# Nanobody design review: a metal-sulfur cluster biosynthetic enzyme

This site asks a binder to cover a patch of aromatic and other greasy side chains while accommodating the charged and polar groups around it. The target is a metal-sulfur cluster biosynthetic enzyme from Sphaerotilus hippei, possibly one domain of it. All structures and outcomes here are computed, and none is a laboratory measurement.

Target sequence: MNPVVSPPLPMPPDLHAAVLDALARVHDPEMGENLVDLGLVLDVALAAGELRVTLIPTSVTCPMADVILDDAWVEVERICPPGLAVEVAMDWDTAWSPERLAPALKARFGW

Starting nanobody: QVQLVESGGGSVQAGGSLRLSCAASGQGGRIVLMGWFRQAPGKEREGVAALFVVGGSTYYADSVKGRFTVSLDNAKNTVYLQMNSLKPEDTALYYCAALARVTTPGGGGSLEGYWGQGTQVTVSA

The two are predicted to dock like this:
């Protein structure tokens, strides 16, 4: 039997934008840059009862991962509609890529 | 303002190795991301490797993965690109680049891009 996974629901564009705005207020404490601009937000998904955020770490042993997860949770919870539980997790298996940088930063880096 | 100077380029036969260096200097902000780019004759510039200065996460283009290694020496403010098992298609002008946080007069900052002049790598069959 396959594990039970809540199927994703259509993500309203205004909710998606609000989550990204919330995540843009979260900074990597060592780099001082926000998660959205650094391309560290892998996915934002809506499921029954849940608003799920998945992040990419910048290190396999990032000592600040718990702080980043907690800060992201706090900011997303602030804008979360009633009735949804916020879940924030790191995907330790997805590699970051410079293609994920915000367009302005990608251009300045030259990627 | 950050200045980047590449060195270590040269000519080598296929299967050989070279190590490129990119020395960062000057008064500037905190470097966040460093990378290596290359441009072969008649081709567009492409990203080769990147490294988060803090935390050390790396990225490699598929064409160089397993053959090239990027590393940082914080004491010398120098990033390296070790290139092993070189192929003729690796022939290019190699550039280093950085994103660095630059403090503005208002106390804030922004990430700005900096580029080196390039160093030539030529791999003969």
């Amino acid at each position: 039997m396959n594990p039970v996974v809540s199927p994703p629901l259509p993500m309203p564009p205004d909710l998606h934008a609000a989550v990204l705005d919330a995540l843009a207020r979260v900074h990597d404490p060592e780099m001082g840059e926000n998660l959205v601009d650094l391309g560290l937000v892998l996915d934002v998904a809506l499921a029954a009862g849940e608003l799920r955020v998945t992040l990419i770490p910048t290190s396999v042993t990032c000592p600040m991962a718990d702080v980043i997860l907690d800060d992201a949770w706090v900011e997303v919870e602030r804008i979360c509609p009633p009735g949804l539980a916020v879940e924030v997790a790191m995907d330790w298996d997805t590699a970051w890529s410079p293609e994920r940088l915000a367009p302005a930063l990608k251009a300045r880096f030259g990627w | 303002q950050v200045q980047l100077v590449e060195s270590g380029g040269g000519s080598v036969q296929a299967g050989g190795s070279l190590r490129l260096s990119c020395a960062a200097s000057g008064q500037g902000g905190r470097i966040v991301l460093m990378g290596w780019f290359r441009q072969a004759p008649g081709k567009e510039r492409e990203g080769v490797a990147a490294l988060f200065v803090v935390g050390g996460s790396t990225y490699y283009a598929d064409s160089v993965k397993g053959r090239f290694t990027v590393s940082l020496d914080n004491a010398k403010n120098t990033v390296y690109l070790q290139m092993n098992s070189l192929k003729p298609e690796d022939t290019a002008l190699y550039y280093c680049a950085a994103l660095a946080r630059v403090t503005t007069p208002g106390g804030g900052g922004s990430l700005e891009g900096y580029w080196g002049q390039g160093t030539q790598v030529t791999v003969s069959a």

Numbering runs sequentially along each chain, without an antibody scheme. Mutations are always in the binder, and each candidate is made from the current lead, initially the starting nanobody.

## 1. R30W, F52Y, L99G, L111M

In this variant, the binder's predicted hold on the target is far weaker. In the lead, R30 hydrogen-bonds to the target backbone, F52 rests on target M31, T58 and W96, and the two leucines cover target E33, L105, R108 and F109. With all three CDR loops altered and no reliable pose, no mutation can be singled out.

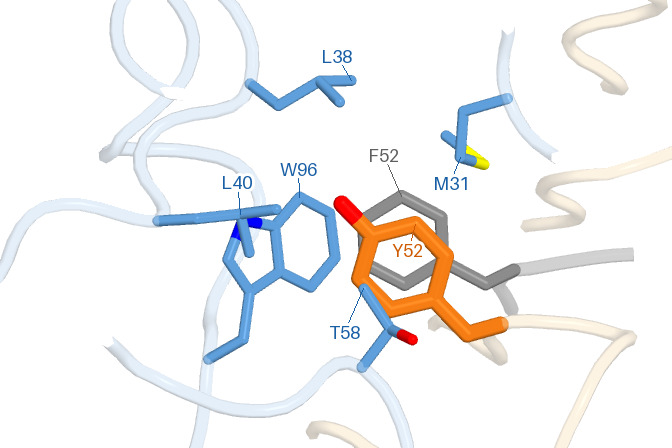
F52Y near target M31, T58 and W96, with the old side chain gray, the new one orange and target residues blue. Dashes in these pictures mark polar contacts in a single prediction; the text follows the consensus of the predictions, so the two can differ.

## 2. F52H, S57V

There is reason to expect that F52H with S57V makes binding much weaker. Both lie in CDR2. Histidine puts a polar ring where phenylalanine meets greasy surface, and valine lacks the hydroxyl with which S57 reaches the backbone of target T58 and S59. Either could matter, but the pose is too uncertain to tell.

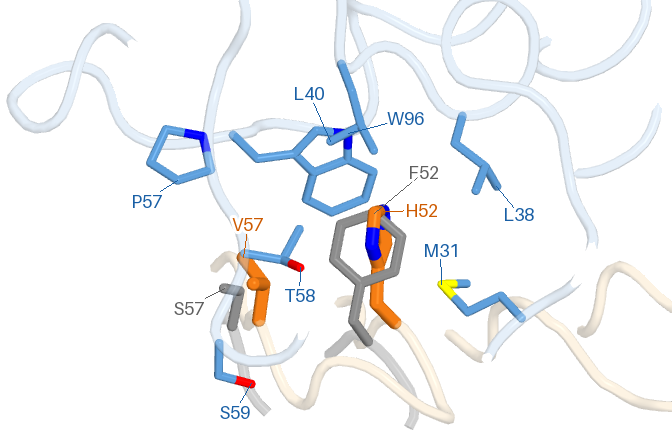
S57V and F52H near target M31, T58, S59 and W96.

## 3. V32I

On a first look, V32I seems to help predicted binding. This CDR1 valine touches target M31, whereas isoleucine lies against target E33. The extra carbon may fit better along the glutamate's nonpolar stem, outweighing a lost contact between binder L99 and target R108. This candidate becomes the current lead.

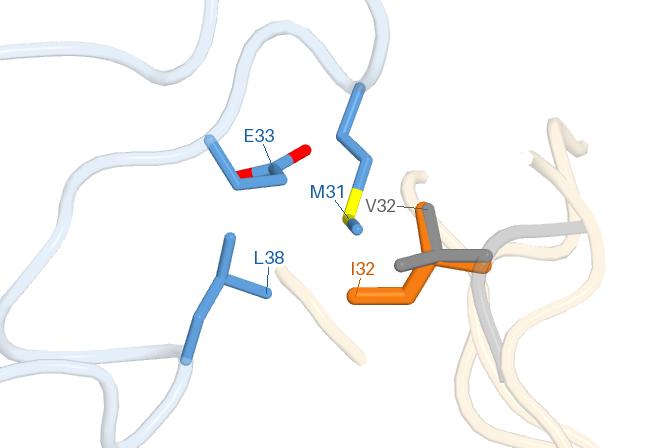
V32I beside target M31, E33 and L38.

## 4. R30F, S57Q, Y59N, L111R

Compared with the current lead, this set produces far looser predicted binding, and no dependable pose emerges. Phenylalanine cannot supply R30's hydrogen bond, and glutamine may overshoot the backbone that S57 reaches. Asparagine removes the ring lying on target S97, P98 and W111, while arginine brings charge near target L105. Their separate costs are unknown.

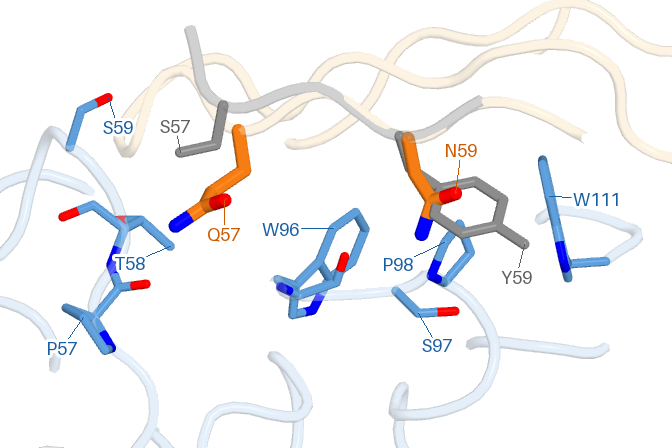
S57Q and Y59N, laid onto the earlier design's pose, near target T58, S59, P98 and W111.

## 5. R30K, G35P, F52Y, L99V

The model suggests that these mutations leave affinity far lower than before. It cannot place the binder confidently, so explanations are tentative. Lysine, tyrosine and valine look conservative, yet each reshapes an existing contact. Proline at 35, where glycine only grazes target F109, could distort the binder's backbone.

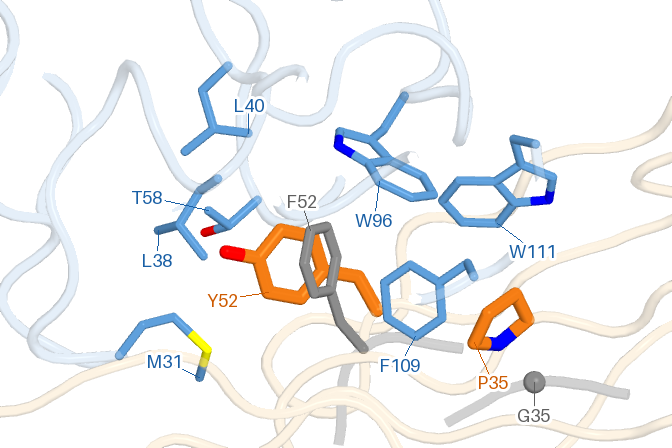
F52Y and G35P near target M31, W96, F109 and W111.

## 6. G55N, Y59W

With G55N and Y59W, the binder's modelled grip is stronger. In CDR2, glycine hardly reaches target S59, while asparagine hydrogen-bonds to target T58. Tryptophan keeps the tyrosine's contacts with target S97, P98 and W111 and extends to W96. Elsewhere, binder R45 meets target G110 and binder A50 leaves target F109. Either mutation could explain the gain, and both enter the current lead.

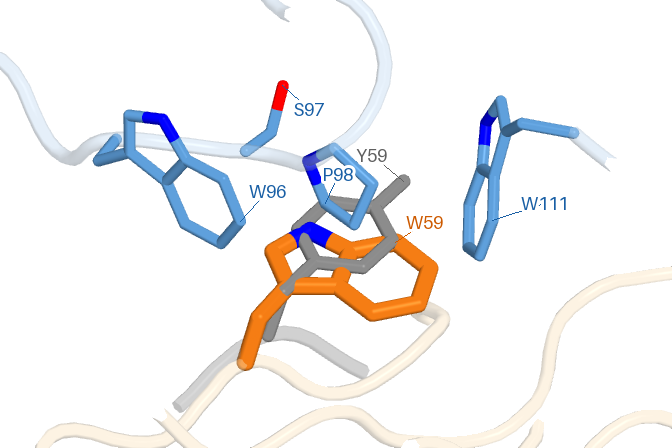
Y59W against target W96, S97, P98 and W111.

## 7. L33I, L111A

This pair can be expected to weaken binding greatly. Isoleucine in CDR1 retains target W96 and F109 and adds L101. Alanine in CDR3 keeps the backbone hydrogen bond to target R108 but no longer covers target E33 or L105, a plausible cost of its small size. Binder R30 also loses its hydrogen bond to target M31 and the salt bridge it makes to target E33 in the lead, while binder I32 moves from E33 to M31.

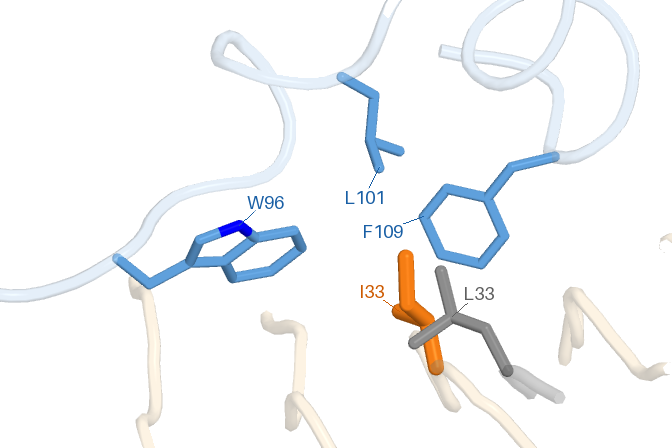
L33I among target W96, L101 and F109.

## 8. A98L, R101N

At first pass, these CDR3 mutations seem to hurt predicted binding badly. Leucine, like alanine, only brushes target F109. Asparagine gives up R101's salt bridge to target E33, instead touching target M31 and bonding to the backbone of target E30. The pose shifts, and binder R30 and I32 also leave E33, suggesting that the new contacts are a poor substitute for holding that glutamate.

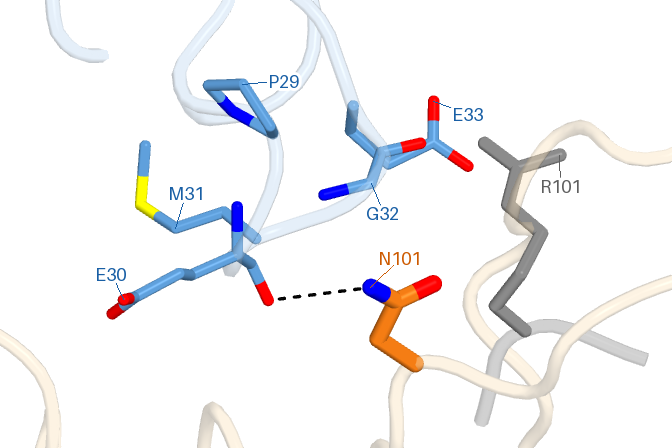
R101N near target E30, M31, G32 and E33.

## 9. N55Q, L111M

Set against the current lead, N55Q with L111M yields much looser computed binding. Glutamine keeps the hydrogen bond to target T58 and adds one to target D28, and methionine preserves the leucine's contacts. Nothing local explains the decline. However, binder R30 again releases target M31 and E33, and binder I32 leaves E33, so the cost may lie in CDR1.

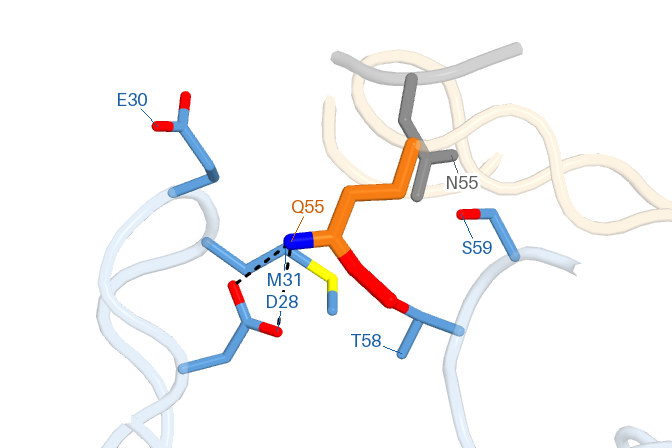
N55Q near target D28, T58 and S59.

## 10. F52G, Y114A

The model puts affinity far lower after F52G and Y114A, and finds no trustworthy pose. Glycine removes the whole ring that sits against target M31, T58 and W96. Binder Y114 only skims target R108, making F52G the likelier cause, although the tyrosine could support CDR3.

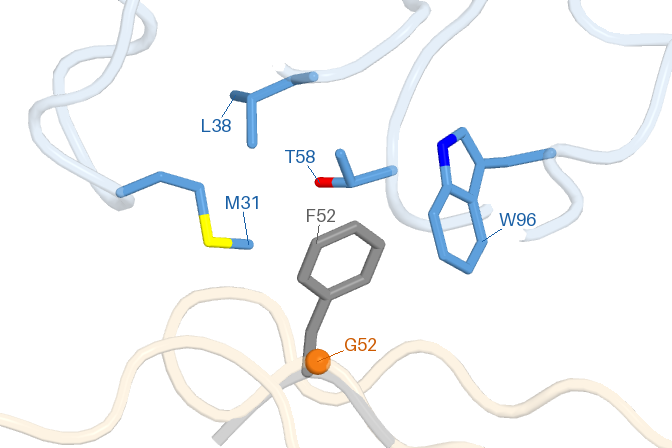
F52G, laid onto the earlier design's pose, near target M31, T58 and W96.

## 11. A50I, S57F

In this variant, the predicted hold is much weaker. Isoleucine reaches target W96 and P98, where alanine makes little contact. Phenylalanine lies on target T58, S59 and W96 but forfeits serine's hydrogen bond to the T58 backbone. Meanwhile, binder L33 loses target W96 and F109, and binder F37 loses target G110. The added bulk in CDR2 may push these neighbors off the hydrophobic patch.

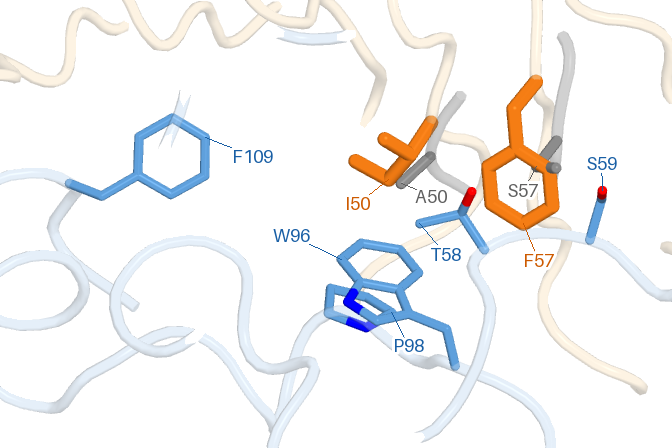
S57F and A50I near target T58, S59, W96 and P98.

## 12. F52D, W59Y, R101T, E112F

There are grounds to expect far weaker binding from this combination, and its pose is unresolved. Aspartate brings charge to F52's greasy surroundings, and threonine cannot form R101's salt bridge with target E33. Both are plausible costs. W59Y restores the starting ring and E112F alters a residue at the fringe of target R108, but neither can be judged separately.

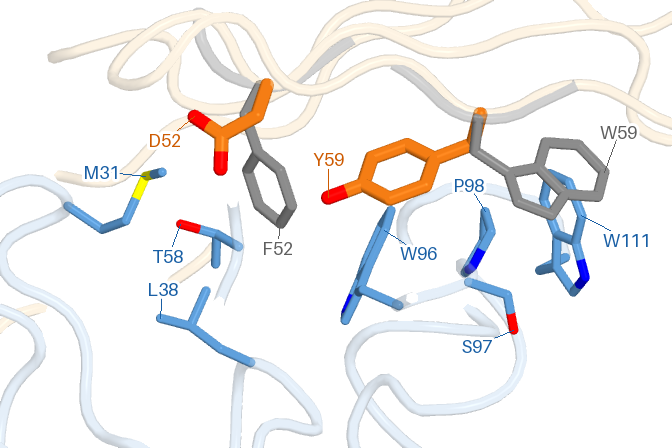
W59Y and F52D, laid onto the earlier design's pose, near target M31, W96, P98 and W111.

## 13. R30S, I32E, N55A, L99P

A quick reading has these mutations sharply reducing predicted binding. R30S removes a positive partner of target E33, and I32E puts a negative charge beside it, which probably repels. Alanine cannot hydrogen-bond to target T58, and proline replaces the leucine against target R108 and F109. Without a credible pose, these remain chemical inferences.

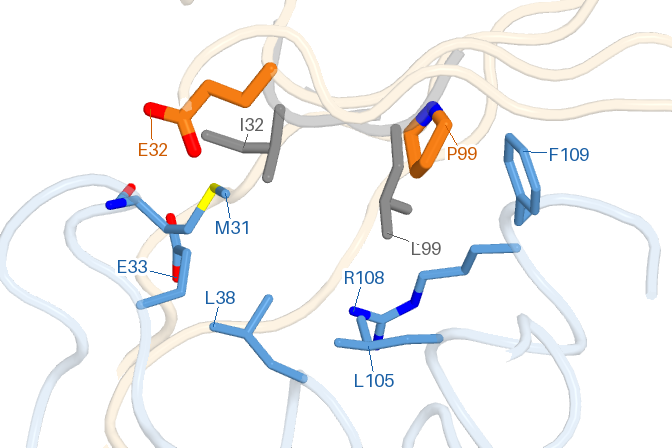
L99P and I32E, laid onto the earlier design's pose, near target E33, R108 and F109.

## 14. G29A, L33I, T58P, W59Y

Relative to the current lead, these mutations produce tighter predicted binding. Isoleucine again adds target L101 to W96 and F109. Tyrosine gives up target W96 but keeps S97, P98 and W111. Binder A50 now meets target F109 and W111, while binder R45 stops lying against target G110. Binder positions 29 and 58 make no lasting contact before or after, though alanine and proline may stiffen their loops.

Credit cannot be divided, and the whole set passes into the current lead. Its tolerance of L33I points toward L111A as the problem in candidate 7.

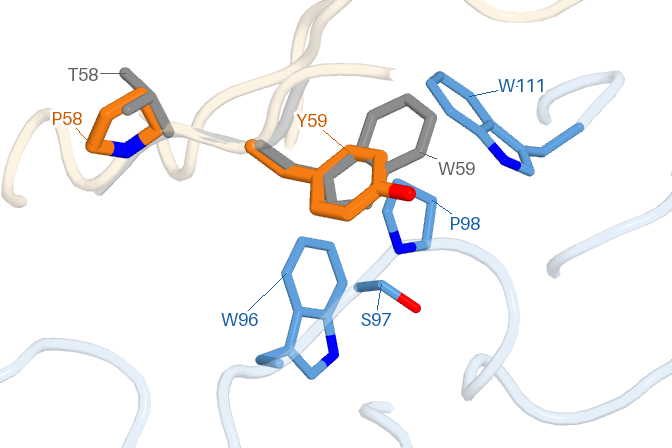
W59Y and T58P near target W96, S97, P98 and W111.

## 15. L111K

The model indicates that L111K leaves affinity far below the current lead's. Lysine keeps the leucine's contacts with target E33, L105 and R108 and adds salt bridges to target E33 and D37. Across the interface, however, binder N55 and S57 lose their hydrogen bonds to target T58, and binder A50 leaves target W111. The new charge pairs may not repay the cost of shedding water, or may draw the binder out of position.

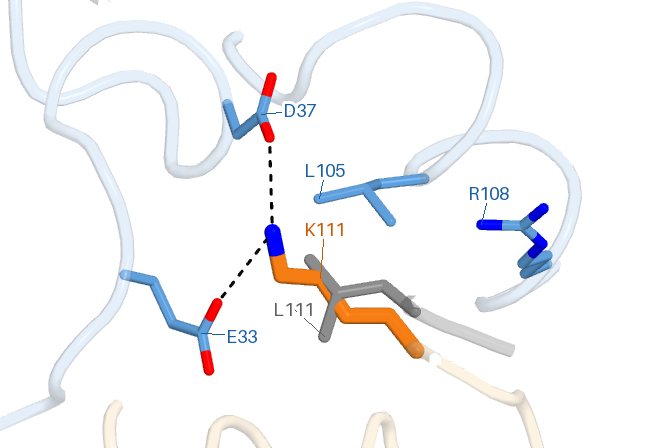
L111K among target E33, D37, L105 and R108.

## 16. I32L, M34L, F52H, N55G

In this variant, the computed hold on the target is far weaker. Leucine at 32 touches target M31 instead of E33, while position 34 stays marginal to target F109. Histidine keeps F52's contacts and even hydrogen-bonds to target W96, but glycine drops N55's bond to target T58. Binder R30 loses its salt bridge, and binder S57 lets go of target T58 and S59. These scattered losses may outweigh the new bond.

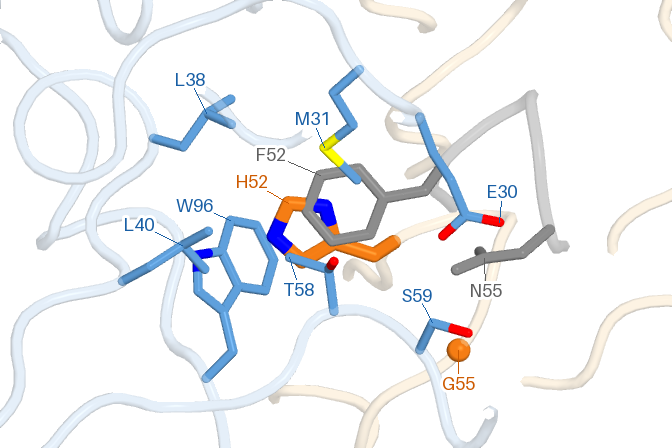
F52H and N55G near target M31, T58, S59 and W96.

## The resulting design

Candidate 14 is the best overall, with a confidently modelled interface and far stronger predicted binding than the start. It carries G29A, V32I, L33I, G55N and T58P, with position 59 back at tyrosine.

Final nanobody: QVQLVESGGGSVQAGGSLRLSCAASGQGARIIIMGWFRQAPGKEREGVAALFVVNGSPYYADSVKGRFTVSLDNAKNTVYLQMNSLKPEDTALYYCAALARVTTPGGGGSLEGYWGQGTQVTVSA

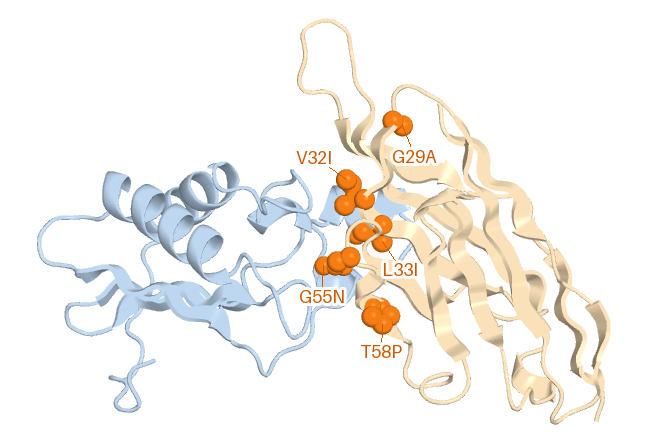
The final complex, with the target pale blue, the binder pale orange and side chains that differ from the start as orange spheres.

## What this target wants

The predictions favor close nonpolar cover of target W96, F109 and W111, shared among binder I33, F37, A50, A97, L99, W115 and an aromatic at 59. They favor phenylalanine at binder 52, against target M31, T58 and W96. Every candidate replacing it fares far worse, although none changes it alone.

Around target E33, the preferred arrangement is binder R30 and R101 for salt bridges, with I32 and L111 for nonpolar contact. Target T58 appears to suit short polar partners, binder N55 and S57. Only the preferences for isoleucine over valine at 32 and leucine over lysine at 111 rest on single mutations.

The predictions argue against lysine at binder 111 and, less directly, against acid at 32, shortening either arginine, or adding bulk at 50 and 57 together. New contacts often come with losses elsewhere, so the favored designs are those that keep target E33, T58 and the aromatic patch engaged at once.